The target is the ATP-dependent Clp protease adapter protein ClpS from Pelagibacterium.

Target sequence: MSDTSTKQRTQTKLKTARPKLHKVILINDDYTPREFVVKVLESVFRLAEPQAESIMMTAHQKGAAVIAVYTKEIAETKADEAIELSQQFGFPLMVTTEPEE

Starting antibody Fv, numbered sequentially along each of its chains, VH and VL: VH: EVQLVESGGGLVQPGGSLRLSCAASEFTLSRYVMSWVRQAPGKGLEWVSVIGLGDLAFYADSVKGRFTISRDSSKNTLYLQMNSLRAEDTAVYYCARALPGRGLDYWGQGTLVTVSS VL: DIQMTQPPSPLFASVGDRVTITCRASQSVLNTLAWYQQKPGKAPKLLIYKGSTLQSGVPSRFSGSGSETEFTLTISSLQPDDFATYYCQQLRGLHPTFGQGTKVEIK

Nothing here is measured: all structures and outcomes are computational predictions.

## Mutant 1: VL G93S

VL G93, in CDR-L3, just grazes target P33 and F91. The change to serine is predicted to diminish binding, so the starting design remains the incumbent.

The serine finds no lasting partner. VL L94 gains contact with target F91, while VH L56 loses target F89. Glycine may allow a loop shape that a side chain disturbs.

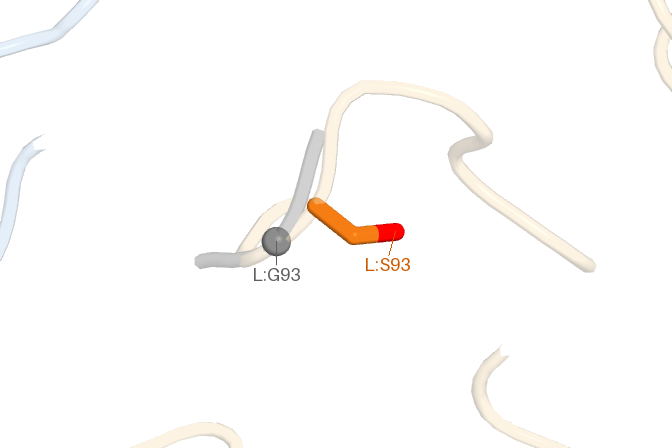
VL G93S, with no target residue near enough to draw; close-ups show old side chains in gray, new ones in orange and target residues in blue. Only one of the repeated predictions is pictured each time, with dashes for its possible hydrogen bonds; the description keeps to bonds found in a majority of the models.

## Mutant 2: VL T32V/H95Y

Neither VL T32 in CDR-L1 nor VL H95 in CDR-L3 consistently touches the target. Predicted binding is improved, and both changes enter the incumbent.

VL Y95 lies against target E35 and hydrogen-bonds to it, whereas VL V32 only brushes target Y31. Tyrosine reaches farther than histidine, and its hydroxyl suits a carboxylate. That is a plausible source of the gain, although neither change is tested alone.

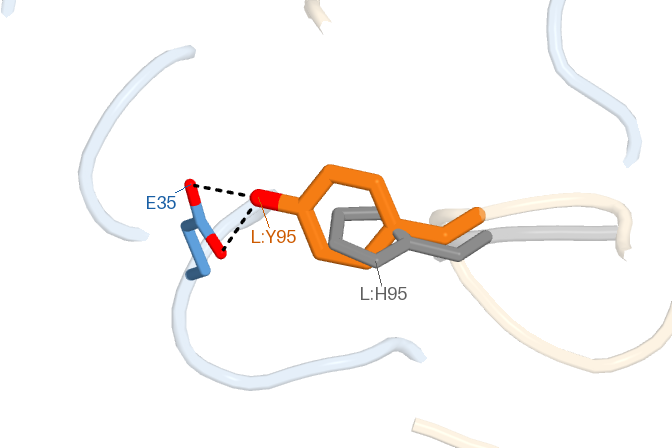
VL H95Y beside target E35.

## Mutant 3: VH V33Y/VL L94W

VH V33, in CDR-H1, rests on target Q88 and F89. VL L94, in CDR-L3, sits against target P33, E35 and F36. The pair of changes is predicted to be severely damaging and is dropped.

The antibody can no longer be placed reliably on the target. Two aliphatic residues already in contact become large aromatics, so crowding is a reasonable guess, at either position or both.

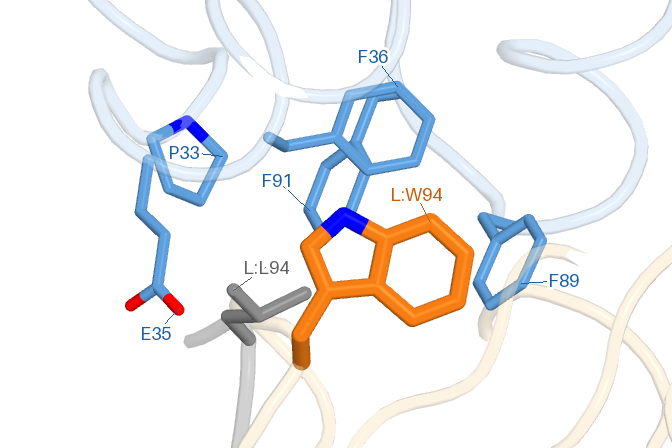
VL L94W, laid onto the earlier design's pose, with target P33, E35, F36, F89 and F91.

## Mutant 4: VH G54L

VH G54, in CDR-H2, has no stable contact with the target. Leucine here is predicted to be advantageous, and this mutant becomes the incumbent.

The new side chain settles against target V44 and E81, and VH L56 regains target F89. Leucine probably helps by covering helical surface that glycine cannot reach.

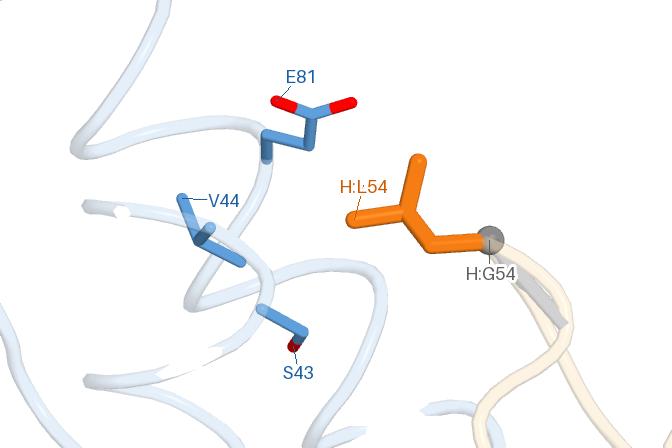
VH G54L with target S43, V44 and E81.

## Mutant 5: VL R92E

VL R92, in CDR-L3, hydrogen-bonds to the backbone of target D30 and Y31 and leans on Y31. With glutamate, predicted binding is sharply reduced, and the incumbent stands.

VL E92 merely skims target Y31 and F91, and the hydrogen bonds are gone. Arginine can donate to backbone carbonyls, whereas a carboxylate cannot. A negative charge near target D30 may add to the cost.

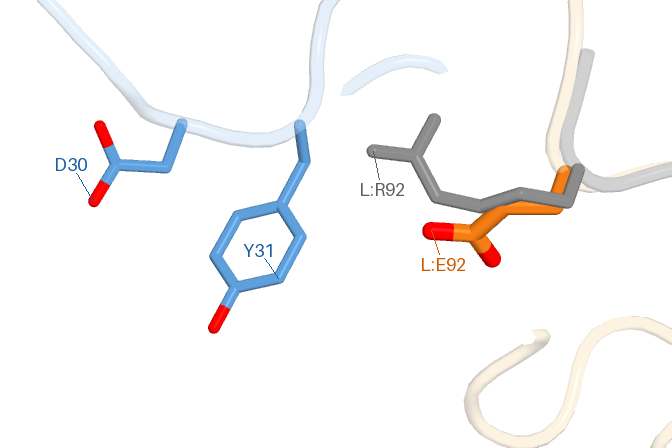
VL R92E with target D30 and Y31.

## Mutant 6: VL R92I/G93V

VL R92 holds the backbone of target D30 and Y31, and its neighbour VL G93 lightly touches target P33 and F91. Replacing both is predicted to diminish binding greatly, so neither change is kept.

VL I92 has only faint contact with target Y31 and F91, and VL V93 touches no more than glycine does. The added hydrophobic bulk apparently fails to repay the lost hydrogen bonds, and adjacent beta-branched residues might also strain the loop.

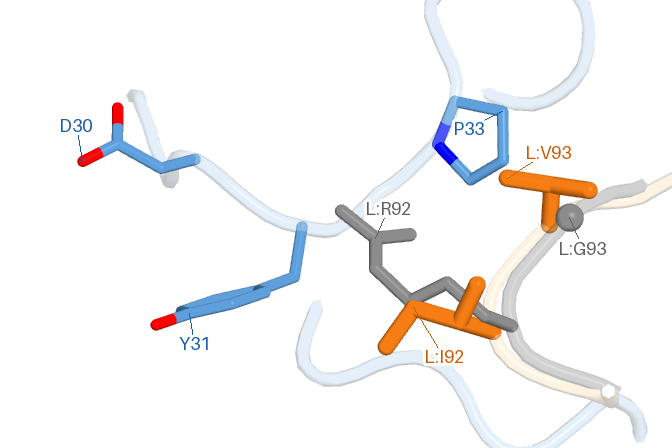
VL R92I/G93V with target D30, Y31 and P33.

## Mutant 7: VL V32P/G93R

Both positions make marginal contact, VL V32 with target Y31 and VL G93 with target P33 and F91. The changes are predicted to be damaging, and the incumbent is retained.

Proline still brushes target Y31, and arginine only grazes target F91. Such small differences in contact do not explain the loss. Adding a proline and removing a glycine both restrict the backbone, so loop shape may be involved.

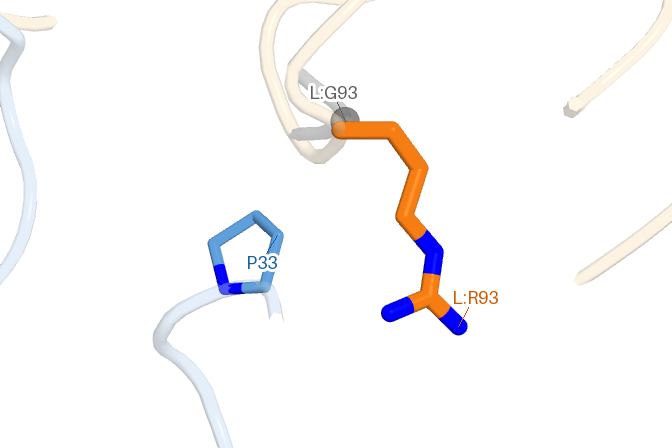
VL G93R near target P33.

## Mutant 8: VH L54R

VH L54 lies against target V44 and E81. With arginine in its place, predicted binding is essentially unchanged, and the incumbent keeps leucine.

VH R54 maintains contact with target V44, hydrogen-bonds to the side chain and backbone of S43, and forms a salt bridge with E81. VH L53 also gains packing against target Q88. However, the arginine comes close to target K78. That repulsion, with the cost of stripping water from a charge, may cancel the gains.

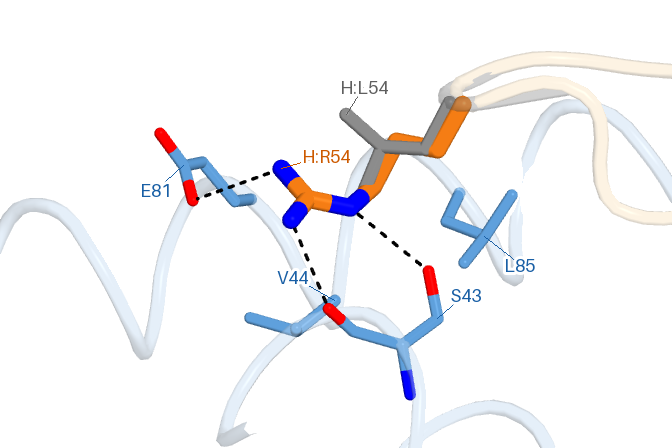
VH L54R with target S43, V44, E81 and L85.

## Mutant 9: VH Y32V/P100N

VH Y32, in CDR-H1, just reaches target Q88, while VH P100, in CDR-H3, rests against it. Predicted binding is reduced, and both changes are discarded.

VH V32 retains the light contact, but VH N100 only skims target Q87, Q88 and G90. Target F89 gains VH V50 as a partner and loses VH L56. The loss could reflect the missing packing and rigidity of proline, or a supporting role for the tyrosine ring.

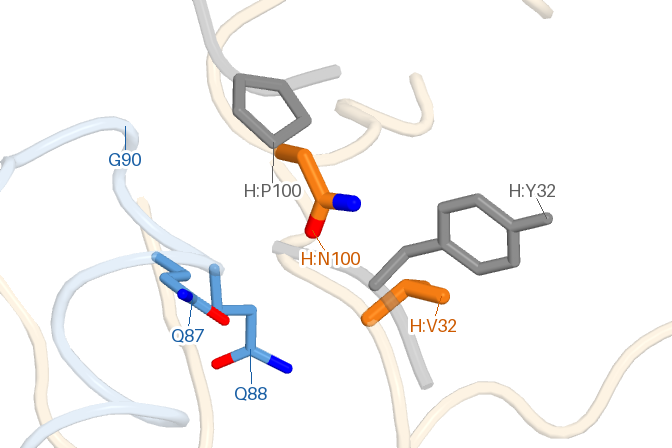
VH Y32V/P100N with target Q87, Q88 and G90.

## Mutant 10: VH L53F/VL V32L

VH L53, in CDR-H2, contacts target E84 and L85 and makes a backbone hydrogen bond to Q88. VL V32 brushes target Y31. Enlarging both is predicted to diminish binding, leaving the incumbent in place.

VH F53 preserves the leucine's contacts, but VL L32 has no steady partner. Nearby, VH L54 loses target E81, and VL R92 loses its hydrogen bond to the backbone of target Y31. The larger side chains seem to unsettle their neighbours while adding nothing themselves.

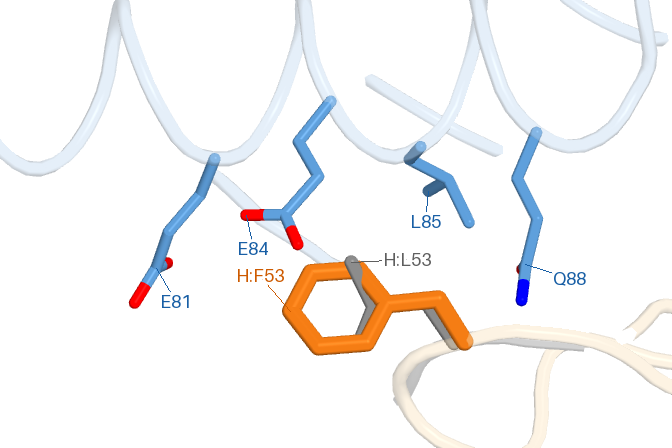
VH L53F with target E81, E84, L85 and Q88.

## Mutant 11: VL R92K/L94I

VL R92 bonds to the backbone of target D30 and Y31, and VL L94 covers target P33, E35 and F36. This conservative pair is predicted to be damaging and is not carried forward.

VL I94 keeps the same partners, but VL K92 loses the hydrogen bonds and only grazes target P33 and F91. Positive charge alone seems a poor substitute for arginine's flat, donor-rich guanidinium group, though isoleucine may share the blame.

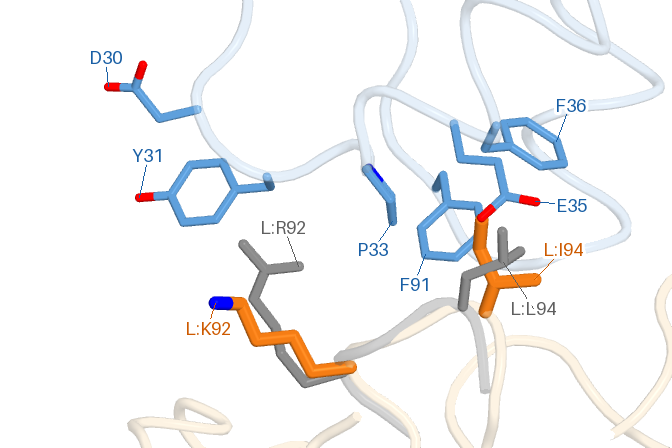
VL R92K/L94I with target D30, Y31, P33, E35, F36 and F91.

## Mutant 12: VH L56Y

VH L56, in CDR-H2, nestles among target K39, L85 and F89. Tyrosine is predicted to be highly damaging, so leucine stays.

No dependable model of the complex emerges. The leucine lies between two target helices, in a largely nonpolar space that may not accept a longer ring with a polar tip.

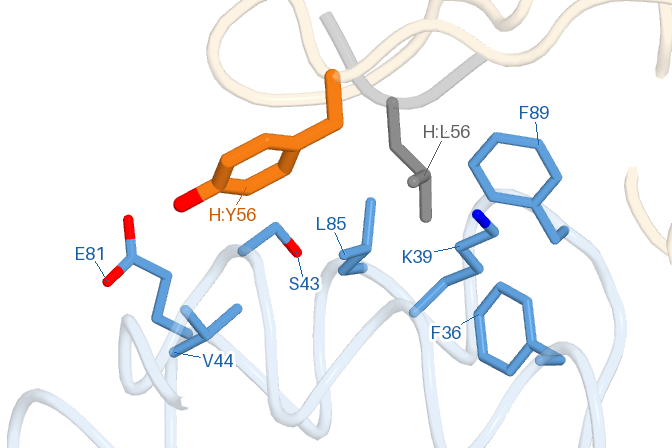
VH L56Y with target residues including F36, K39, L85 and F89.

## Mutant 13: VH V33A/L53K

VH V33 sits on target Q88 and F89. VH L53 lies against target E84 and L85, with its backbone bonded to Q88. Together the changes are predicted to boost binding, and the mutant takes over as incumbent.

VH K53 forms a salt bridge with target E84, lies along L85 and Q88, and keeps the backbone bond. VH A33 only brushes target Q88. VH V50 gains target F89, while VH P100 loses its packing against Q88. Lysine plausibly suits this spot by offering both a nonpolar stem and a charged tip, but its contribution cannot be separated from alanine's.

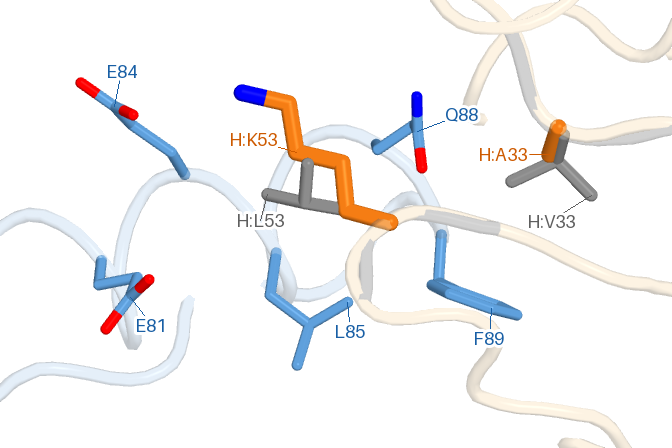
VH V33A/L53K with target E81, E84, L85, Q88 and F89.

## Mutant 14: VH L56F/VL R92L

VH L56 contacts target F36, K39, L85 and F89, while VL R92 grips the target backbone at D30 and Y31. Predicted binding is greatly reduced, and the incumbent holds.

VH F56 keeps the leucine's partners and adds target V40 and S43. VL L92 rests on target Y31 without hydrogen bonds. Elsewhere, VH P100 regains target Q88 and VH L54 loses target V44. Given mutant 5, the missing arginine is a likely cause, and the effect of phenylalanine alone remains unknown.

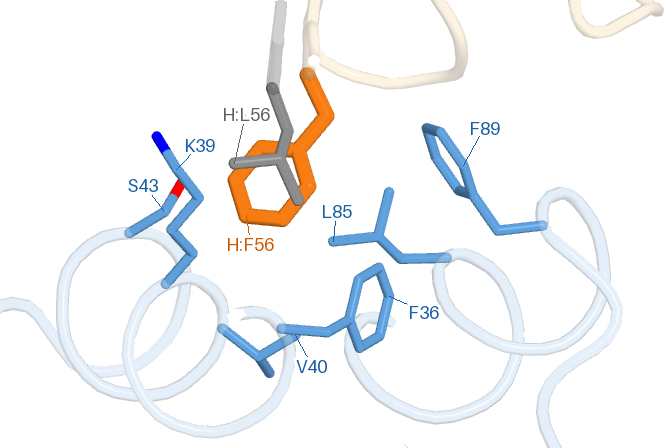
VH L56F with target F36, K39, V40, S43, L85 and F89.

## Mutant 15: VH A33S/VL L94W

VH A33 lightly touches target Q88, and VL L94 fits against target P33, E35, F36 and F91. The combination is predicted to diminish binding drastically and is set aside.

The antibody's placement becomes uncertain, as in mutant 3. The two mutants share VL W94 but have very different residues at VH 33. This suggests that tryptophan is too large for its site, although it is never tested alone.

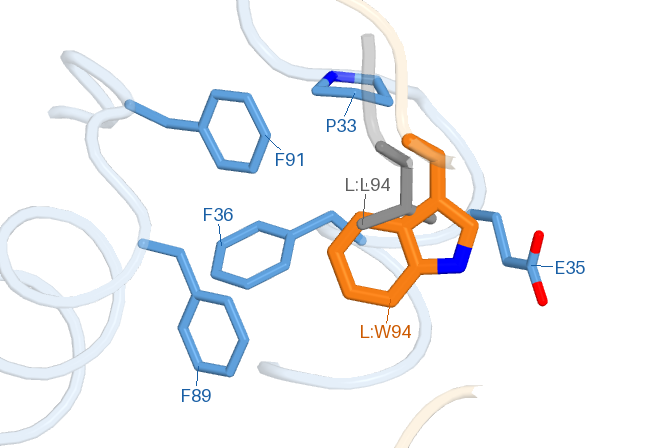
VL L94W with target P33, E35, F36, F89 and F91.

## Mutant 16: VH V50E/VL L94H

VH V50, in CDR-H2, leans on target F89, and VL L94 meets target P33, E35, F36 and F91. These changes are predicted to be very damaging, and neither enters the incumbent.

The complex is too uncertain for new contacts to be read. Both changes put polar groups where aliphatic side chains meet target phenylalanines. Burying either group without a bonding partner would probably be costly.

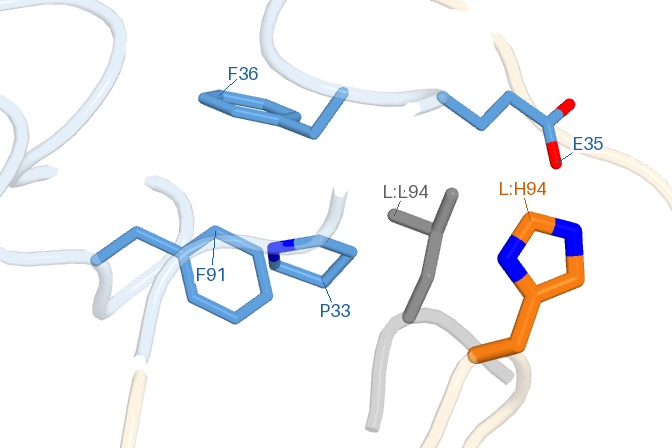
VL L94H, laid onto the earlier design's pose, with target P33, E35, F36 and F91.

## Mutant 17: VL R92V

VL R92 lies against target Y31 and bonds to the backbone there and at D30. With valine, predicted binding is reduced, so arginine remains.

VL V92 just reaches target F91, and VH F58 gains contact with target E35. This single change indicates that losing arginine's reach and hydrogen bonds is costly even without a charge reversal.

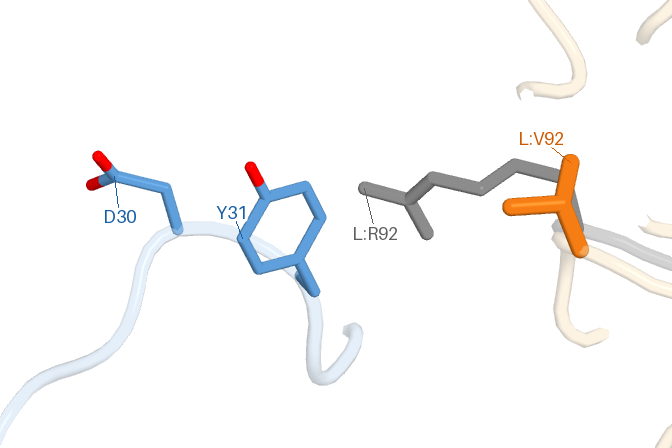
VL R92V with target D30 and Y31.

## Mutant 18: VH G52T

VH G52, in CDR-H2, makes slight contact with target Q88 and F89. Threonine is predicted to diminish binding severely, and the incumbent keeps glycine.

The prediction yields no trustworthy bound arrangement. Glycine may let the loop approach the target helix closely, or adopt a backbone shape that threonine resists. A residue with little contact can still be hard to replace.

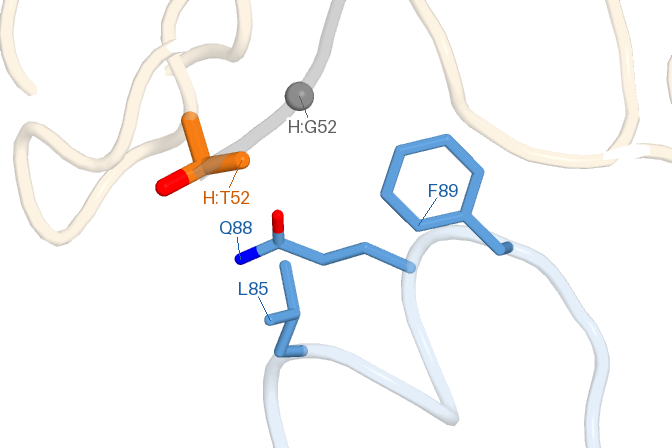
VH G52T with target L85, Q88 and F89.

## What the target wants

The best design overall is mutant 13, which carries VH V33A/L53K/G54L and VL T32V/H95Y. Its predicted binding is greatly improved over the start, and its interface is modelled with confidence.

Final sequence: VH: EVQLVESGGGLVQPGGSLRLSCAASEFTLSRYAMSWVRQAPGKGLEWVSVIGKLDLAFYADSVKGRFTISRDSSKNTLYLQMNSLRAEDTAVYYCARALPGRGLDYWGQGTLVTVSS VL: DIQMTQPPSPLFASVGDRVTITCRASQSVLNVLAWYQQKPGKAPKLLIYKGSTLQSGVPSRFSGSGSETEFTLTISSLQPDDFATYYCQQLRGLYPTFGQGTKVEIK

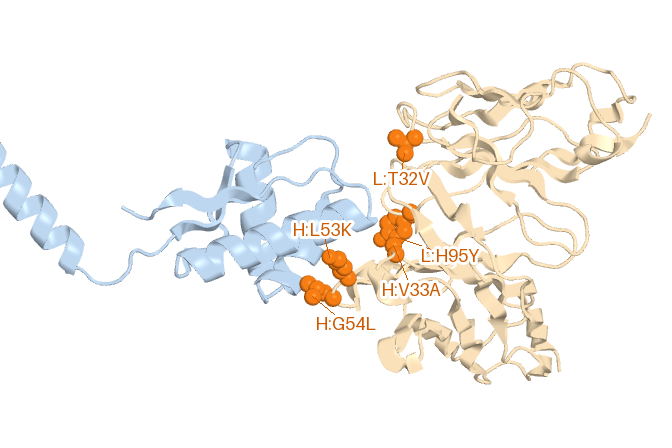
The final complex, with the target in pale blue, the binder in pale orange and side chains that differ from the start as orange spheres.

CDR-H2 and CDR-L3 carry most of the interface. At its centre, the predictions favor nonpolar side chains of closely matched size: VH V50, L56 and F58 and VL L94, which between them cover target F36, L85, F89 and F91. VH L54 extends the contact to target V44 and E81, where arginine is also predicted to be tolerated.

Around this centre, the predictions favor specific polar partners. The best supported is VL R92, bonded to the backbone of target D30 and Y31, since every mutant lacking it fares worse. VH K53 opposite target E84 and VL Y95 opposite target E35 are favored together with their companion changes, VH V33A and VL T32V respectively. VL L30 against target Y31 and the backbone bond from VH R31 to target Q88 complete the interface, though these positions, like VH F58, are never varied.

The predictions also favor keeping glycine at VH 52 and VL 93, and they argue against tyrosine at VH 56. On the weaker evidence of paired changes, they disfavor bulky or polar rings at VL 94 and a negative charge at VH 50.